Scientist: The starting design is a 67-residue minibinder against a histidine phosphatase family protein from Acidilutibacter cellobiosedens.

Target: MLCIYSITIIMPLDKTKFKMITICLVRHGETAWNIQGRLQGRKDVELNNNGRNQAMACAEYLKKEPWDTIVTSPLKRAKETAFIIGKIIGINDIYILDNFIERDFGSASGLLYEEKKMKFPDDAIFDEEDWSSFEDRVAKGIKFLINKYNNKKIIVVTHAGVISSVLPMISNGEFKLKGVKLKNTCINIINYDKGKWKVTLYNYDVMK

Starting design: MLDERNLTRETLEAERRRYKAKGPGYAMLYFIIDKVDAGDLAGARESYRRFRENVGKPPPDDPAYRQ

Computed backbone of the complex, before any changes:
């Protein structure tokens, strides 16, 4: 750490062309607002008991392979999912990365979907995170992981909006997520190898 | 709009930086640049073509994005 004097001041060249990484994207476990059909966004809703059971089952599946690190969104539902997984698979190095926080739905947060449609019939929500900013920070999060965790297999616990953004983004739109409901604790595995991406598992539900 | 036959890191970065309030898809440029950097110019060209076909469309009101 301290061996890097002024390097942090000078922006390093992007060297992802030499990198390889496996990223396992996991959606947080179930919350009460998932059951109710409420938009959560930045509201810090906690896992319910079923969500904790889902995280445990997800961890037992993931335990079958070696993993190096867990990264999580800062929201409680993602953090608790990550901690349950880490405890079961034996990973203590759990890092919070703000890039993977859910899209901010602004004033629509906490509304039922039908209430949102009534209140914002044109989808003109003045204080929501715009799509460009959302996708930009998610992409930067992925690029950060490629650079930091070269030759590693990492788990990222995050949200449906983030995962739904990543899969089309890296697959050039090949993964069509329109109308697809990502399952709580679903597992999605993406592999980066020197400029090329592969999706080897998507929306896999350990609870079936 | 860039000519997909003449993609470079510099031109793709410039396009990415110039857009503030755009619809979905502009973040793909980060990964197209990776292909150029890796020497996969054919792959970058194909990816850029798909990007241009889809960029700027507003996201649908899609359940996949609600959580």

How does it sit?

Colleague: The binder's second helix sets Phe31 against target Ala139, Ile142, Lys143, Met169, Ile170 and Trp197. Nearby, binder Tyr30 hydrogen-bonds to target Asp136, and binder Asp34 forms a salt bridge with target Lys143. The tail stretches toward target Leu39 and Tyr113. All structures and binding changes here are computed, with no confirming measurement.

Scientist: Mutations are always in the binder, and their contact partners in the target. Lys35 grazes Asn172 and Gly195; Arg66 rests against Leu39 and Tyr113. Is Lys35 to Leu with Arg66 to Trp an improvement?

Colleague: Yes, a predicted improvement, and this candidate becomes the baseline. Leu35 meets Lys196, which also gains a salt bridge with binder Asp40. Trp66 keeps both partners and adds Lys116. Replacing positive charges near lysines with nonpolar surface plausibly helps, though neither mutation is isolated.

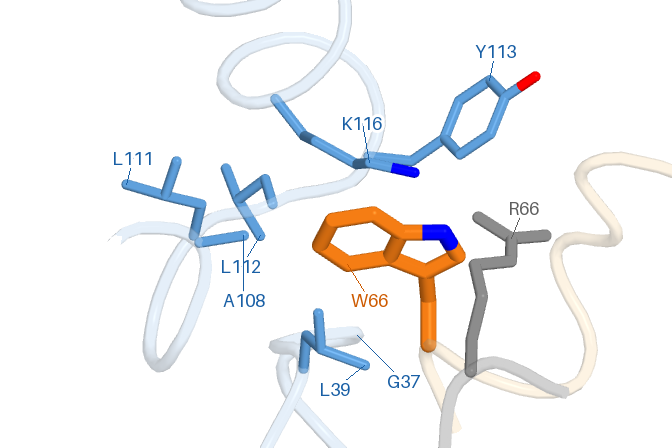
Arg66 to Trp near target Leu39, Tyr113 and Lys116, with the old side chain gray, the new orange and target residues blue. Here and below, any dashes link polar atoms that lie close in one sampled model; the description keeps to bonds found in a majority of the models.

Scientist: Asp37 touches Lys17 near the like-charged Asp14, and Tyr65 contacts Ser164. Is Asp37 to Ser with Tyr65 to Leu harmful or helpful?

Colleague: Neither; it is predicted to be roughly neutral, so the baseline stays. Ser37 only brushes Phe18, and Leu65 skims Leu39, Ala160 and Gly161. Relieved repulsion may offset lost packing.

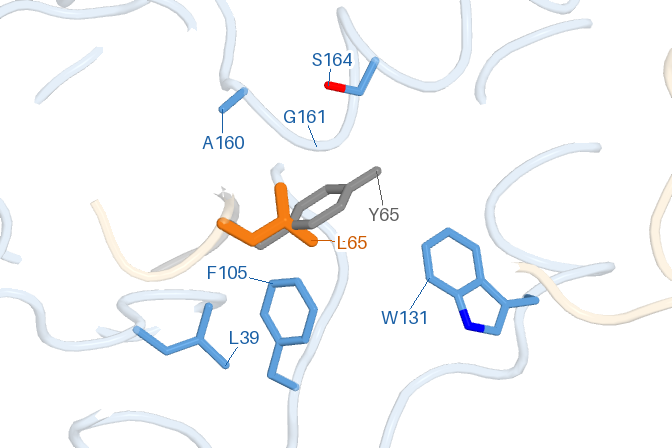
Tyr65 to Leu near target Ala160, Gly161 and Ser164.

Scientist: Met28 lies against Asn172, and Asp37 against Lys17. Would I regret ordering Met28 to Arg with Asp37 to Glu?

Colleague: Not really; predicted binding is unchanged, and neither is kept. Arg28 shifts to Met169, while Glu37 hardly reaches Lys17. This looks like an even trade of contacts.

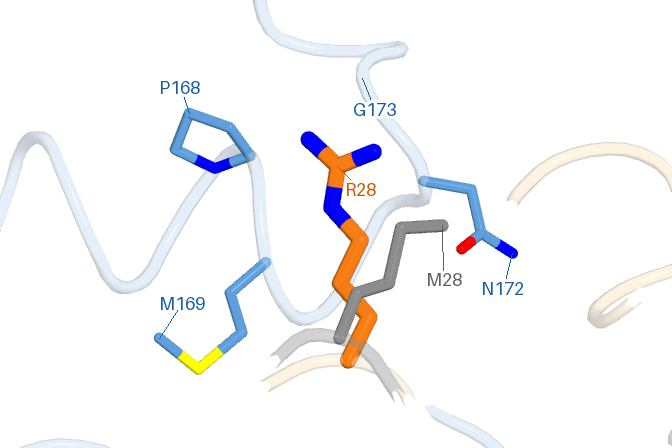
Met28 to Arg near target Met169 and Asn172.

Scientist: Phe31 occupies its largely nonpolar patch, Pro59 touches Trp131, and Ala64 grazes Val180 and Lys181. With Phe31 to His, Pro59 to Glu and Ala64 to Ser, is binding tightened or loosened?

Colleague: Greatly loosened, by the look of the prediction. No reliable arrangement emerges, so the new contacts are unknown. Polar histidine may suit that patch poorly, but the other mutations could contribute.

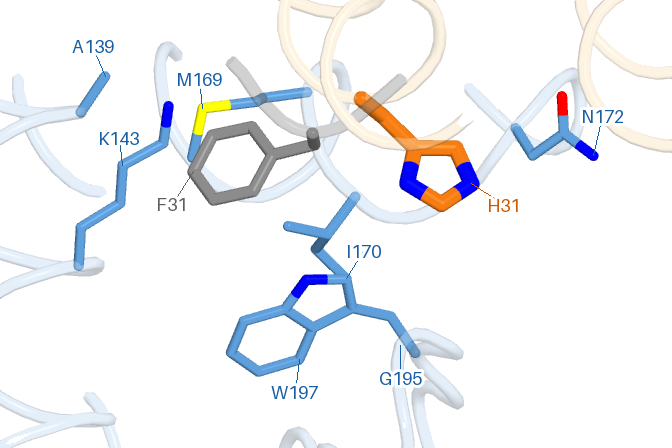
Phe31 to His near target Met169, Ile170 and Trp197.

Scientist: Lys20 has a backbone hydrogen bond with Ser132, which Ala21 brushes, and Ala38 grazes Lys17 and Lys194. Pick the word for Lys20 to Arg, Ala21 to Leu and Ala38 to Ile: stronger or weaker?

Colleague: Weaker, as modelled. Arg20 pairs with Asp136 but approaches positive Lys140, Leu21 makes little contact, and Ile38 meets Lys17, Gly195 and Lys196. Binder Leu35 loses Lys196 and Trp66 loses Tyr113 and Lys116, which may outweigh the gains.

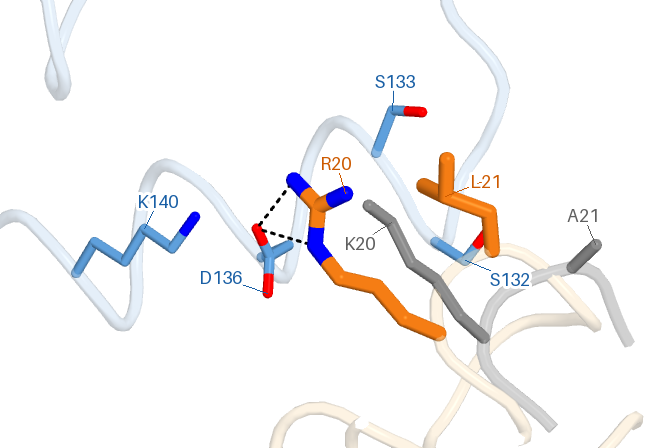
Lys20 to Arg and Ala21 to Leu near target Ser132, Asp136 and Lys140.

Scientist: Arg9 just reaches Asp14, and Asp37 still touches Lys17. Does Arg9 to Glu with Asp37 to Glu improve binding?

Colleague: No; it is predicted to be neither better nor worse, and the baseline holds. Glu9 has no lasting partner. Glu37 hydrogen-bonds to Thr16, perhaps balancing binder Lys20's lost bond with Ser132.

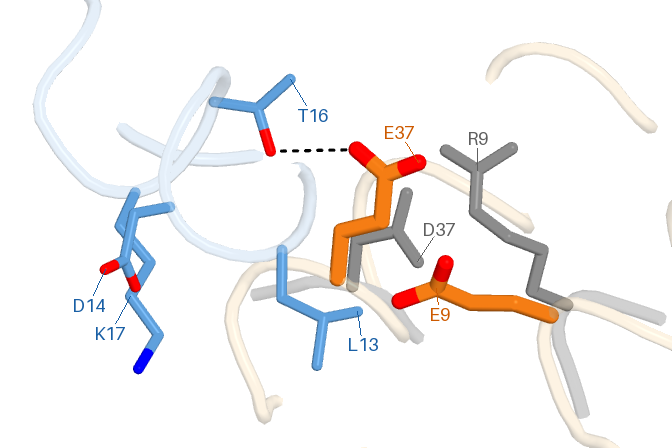
Asp37 to Glu and Arg9 to Glu near target Asp14, Thr16 and Lys17.

Scientist: Lys20 bonds with Ser132, while Tyr30 bonds with Asp136 and leans on Ala139 and Lys140. Is Lys20 to Arg with Tyr30 to Asn harmful or helpful?

Colleague: Very harmful in the prediction, with no trustworthy placement. Asparagine is probably too short to replace tyrosine's bond and ring packing, although Arg20 also appears in an earlier losing candidate.

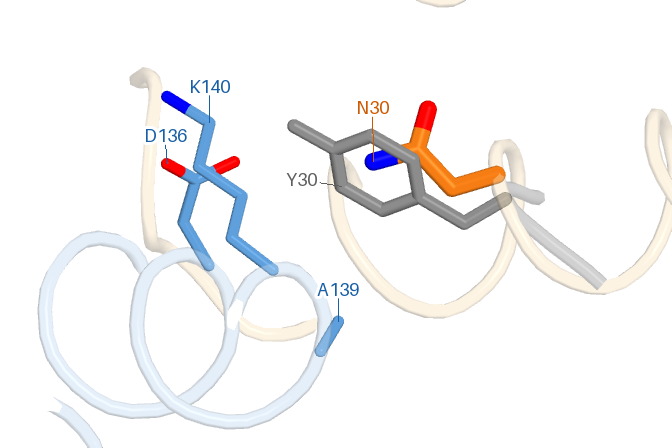
Tyr30 to Asn, laid onto the earlier design's pose, near target Asp136, Ala139 and Lys140.

Scientist: Arg16 grazes Asp136, Phe31 sits in its patch, and Trp66 covers Leu39, Tyr113 and Lys116. Would I regret Arg16 to Met, Phe31 to Gln and Trp66 to Leu?

Colleague: Probably; predicted binding gets far worse, and the complex is too uncertain to read. Removing two well-packed aromatic rings is a likely cause.

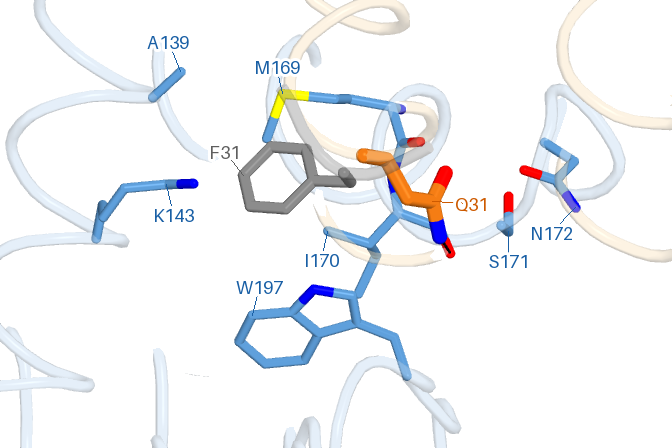
Phe31 to Gln near target Ala139, Met169 and Trp197.

Scientist: Gly25 has a backbone bond with Glu135. Asp61 touches Tyr113 and pairs with Lys116, near negative Asp123. Gln67 contacts Lys181 and has backbone bonds with target Arg27 and Asn34. Do Gly25 to Arg, Asp61 to Phe and Gln67 to Trp tighten or loosen binding?

Colleague: Seemingly neither, as computed, so none is kept. Arg25 retains the backbone bond, Phe61 meets Trp131, and Trp67 meets target Gly37. New packing may simply compensate for lost polar contacts.

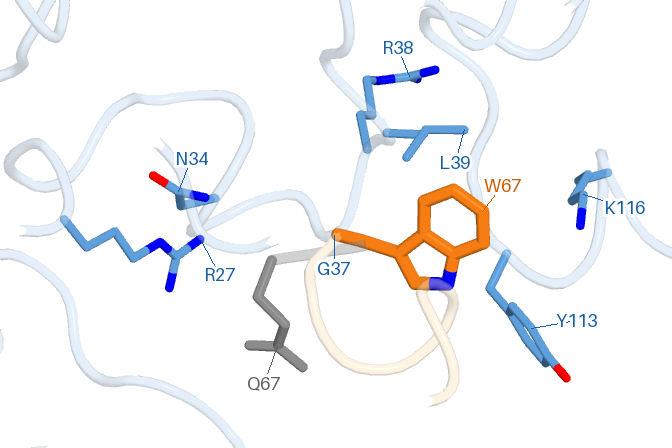
Gln67 to Trp near target Arg27, Asn34 and Gly37.

Scientist: Met28 contacts Asn172, and Tyr65 contacts Ser164. Met28 to Arg with Tyr65 to Leu: stronger or weaker?

Colleague: Stronger, in the prediction, and both enter the baseline. Arg28 spans Met169 and Asn172, while Leu65 skims Ala160 and Gly161. Each appears earlier in a neutral candidate, and the contacts don't clearly explain this gain.

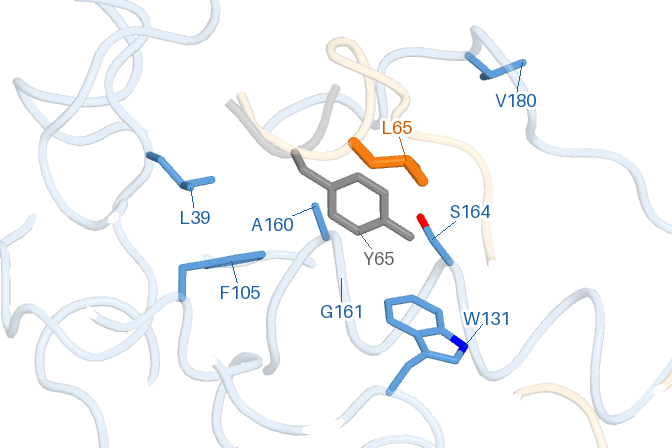
Tyr65 to Leu near target Leu39, Ala160 and Ser164.

Scientist: Pro24 rests on Trp131, Gly25 has its backbone bond with Glu135, and Asp37 now lacks a steady partner. Are Pro24 to Tyr, Gly25 to Ser and Asp37 to Glu an improvement?

Colleague: Yes, a predicted improvement, and all carry forward. Tyr24 brushes Ser132, Ser25 hydrogen-bonds to Glu135, and Glu37 touches Lys17. Binder Tyr26 gains packing on Ser132 and Asp136 and a bond to the latter, though binder Tyr30 loses some packing. The loop's hydroxyls may suit this acidic stretch.

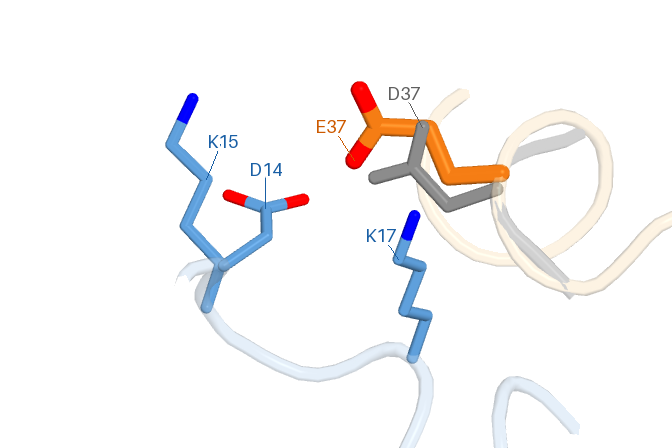
Asp37 to Glu near target Asp14, Lys15 and Lys17.

Scientist: With Tyr26 on Ser132 and Asp136, and Phe31 in its patch, is Tyr26 to His with Phe31 to Lys harmful or helpful?

Colleague: Severely harmful, as modelled, leaving no dependable pose. Burying lysine's charge would be costly, and histidine may miss the Asp136 bond.

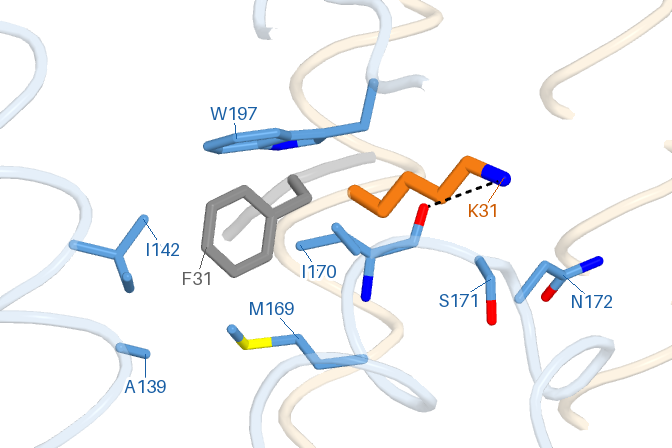
Phe31 to Lys near target Ile142, Met169 and Trp197.

Scientist: Asp34 bonds with Thr16 and pairs with Lys143, and Leu65 now rests on Ala160. Would I regret Asp34 to Glu with Leu65 to Arg?

Colleague: Probably; binding is expected to worsen. Glu34 keeps the salt bridge but trades Thr16 for Tyr192, and Arg65 merely grazes Trp131. Binder Phe31 loses Ile170 and Glu37 loses Lys17, so the longer acid may nudge the helix, though Arg65 could share the blame.

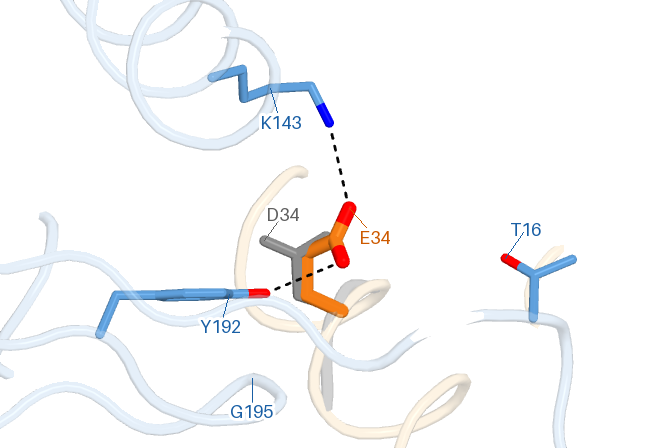
Asp34 to Glu near target Thr16, Lys143 and Tyr192.

Scientist: Asp34 holds Thr16 and Lys143, Ser47 has a backbone bond with Asn172, and Pro63 touches Tyr113. Do Asp34 to Asn, Ser47 to Leu and Pro63 to Ile tighten or loosen binding?

Colleague: They loosen it sharply in the prediction, with no credible placement. Neutral asparagine cannot form the salt bridge, which may matter, as may the added bulk elsewhere.

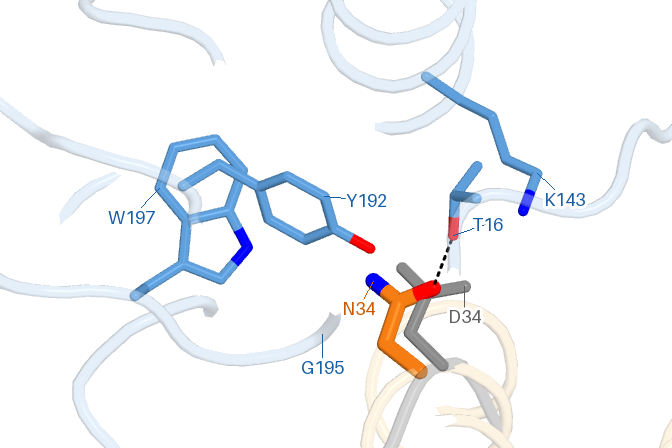
Asp34 to Asn near target Thr16, Lys143 and Tyr192.

Scientist: Arg28 and Phe31 both contact Met169, and Glu37 touches Lys17. Arg28 to Ser, Phe31 to Gly and Glu37 to Asp: stronger or weaker?

Colleague: Far weaker, as computed. Ser28 scarcely reaches Met169, Gly31 only brushes Gly195, and Asp37 has no stable contact. Vacating the nonpolar patch is probably the main cost.

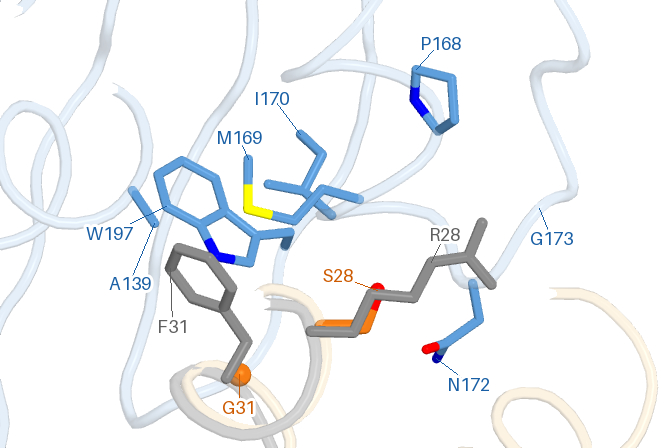
Phe31 to Gly and Arg28 to Ser near target Met169, Ile170 and Trp197.

Scientist: Ser25 bonds with Glu135, and Asp34 with Thr16 and Lys143. Is Ser25 to Gly with Asp34 to Glu an improvement?

Colleague: No, a large predicted regression. Glu34 again keeps Lys143 and reaches Tyr192. Gly25 loses the Glu135 bond, and binder Tyr26 and Ala27 shift to backbone bonds with Asp136. Serine may hold this loop in register, but its effect isn't separated from Glu34's.

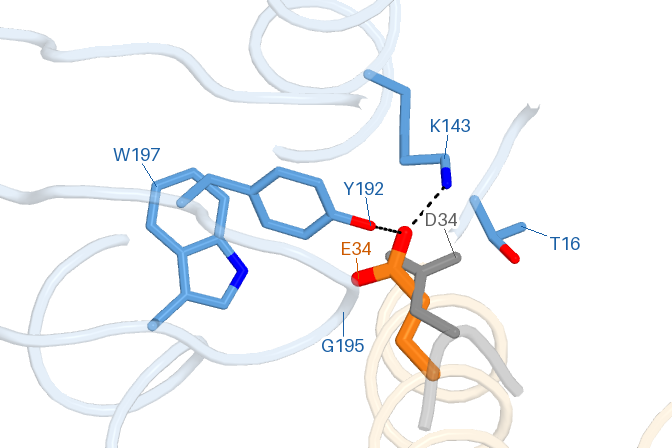
Asp34 to Glu near target Lys143, Tyr192 and Trp197.

Scientist: Arg28 touches Met169, Phe31 covers its patch, and Ala64 now meets Gly179. Are Arg28 to Met, Phe31 to Asp and Ala64 to Ser harmful or helpful?

Colleague: Very harmful, by prediction, and the binder's position is unresolved. A short, charged side chain on nonpolar surface is the likeliest problem.

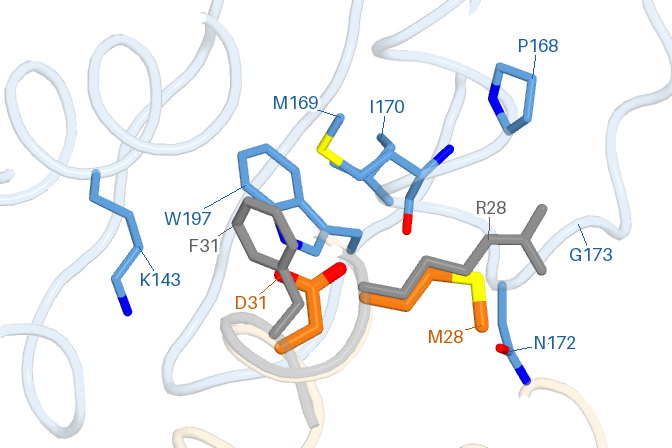
Phe31 to Asp and Arg28 to Met, laid onto the earlier design's pose, near target Met169, Ile170 and Trp197.

Scientist: Asn6 has no steady partner, Arg28 touches Met169, and Arg50 touches Asn172. Would I regret Asn6 to Asp, Arg28 to Gln and Arg50 to Ala?

Colleague: No, predicted binding improves, and all are kept. Gln28 retains Met169 and hydrogen-bonds to Asn172, Ala50 still touches Asn172, and Asp6 remains unengaged. Binder Asp34 gains a bond to Tyr192. Smaller, neutral residues may fit better around target Asn172.

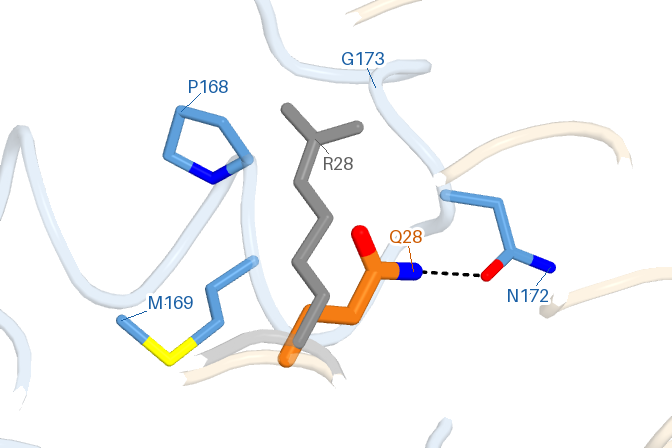
Arg28 to Gln near target Met169 and Asn172.

Scientist: Which design is best overall?

Colleague: That candidate, which has a confidently modelled interface and is predicted to bind far better than the start.

Final design: MLDERDLTRETLEAERRRYKAKGYSYAQLYFIIDLVEAGDLAGARESYRAFRENVGKPPPDDPALWQ

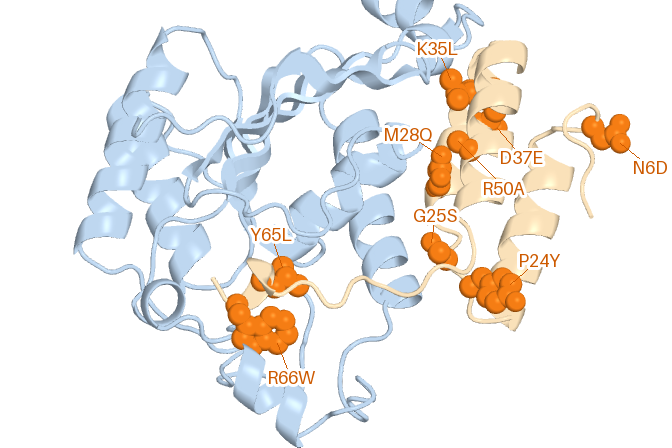
The final complex, with the target pale blue, the binder pale orange and side chains differing from the start as orange spheres.

Scientist: What does this target want from a binder?

Colleague: The mutations come in groups, so individual roles are inferred. The predictions favor a nonpolar ring at binder position 31, flanked by Tyr30 bonding to target Asp136 and a short acid, Asp34, pairing with target Lys143. They also favor hydroxyls at positions 25 and 26 for target Glu135 and Asp136, glutamine at 28 for target Met169 and Asn172, leucine at 35 beside target Lys196, and tryptophan at 66 over target Leu39, Tyr113 and Lys116. They disfavor candidates that make position 31 polar, charged or tiny, shorten Tyr30, or lengthen or neutralize Asp34.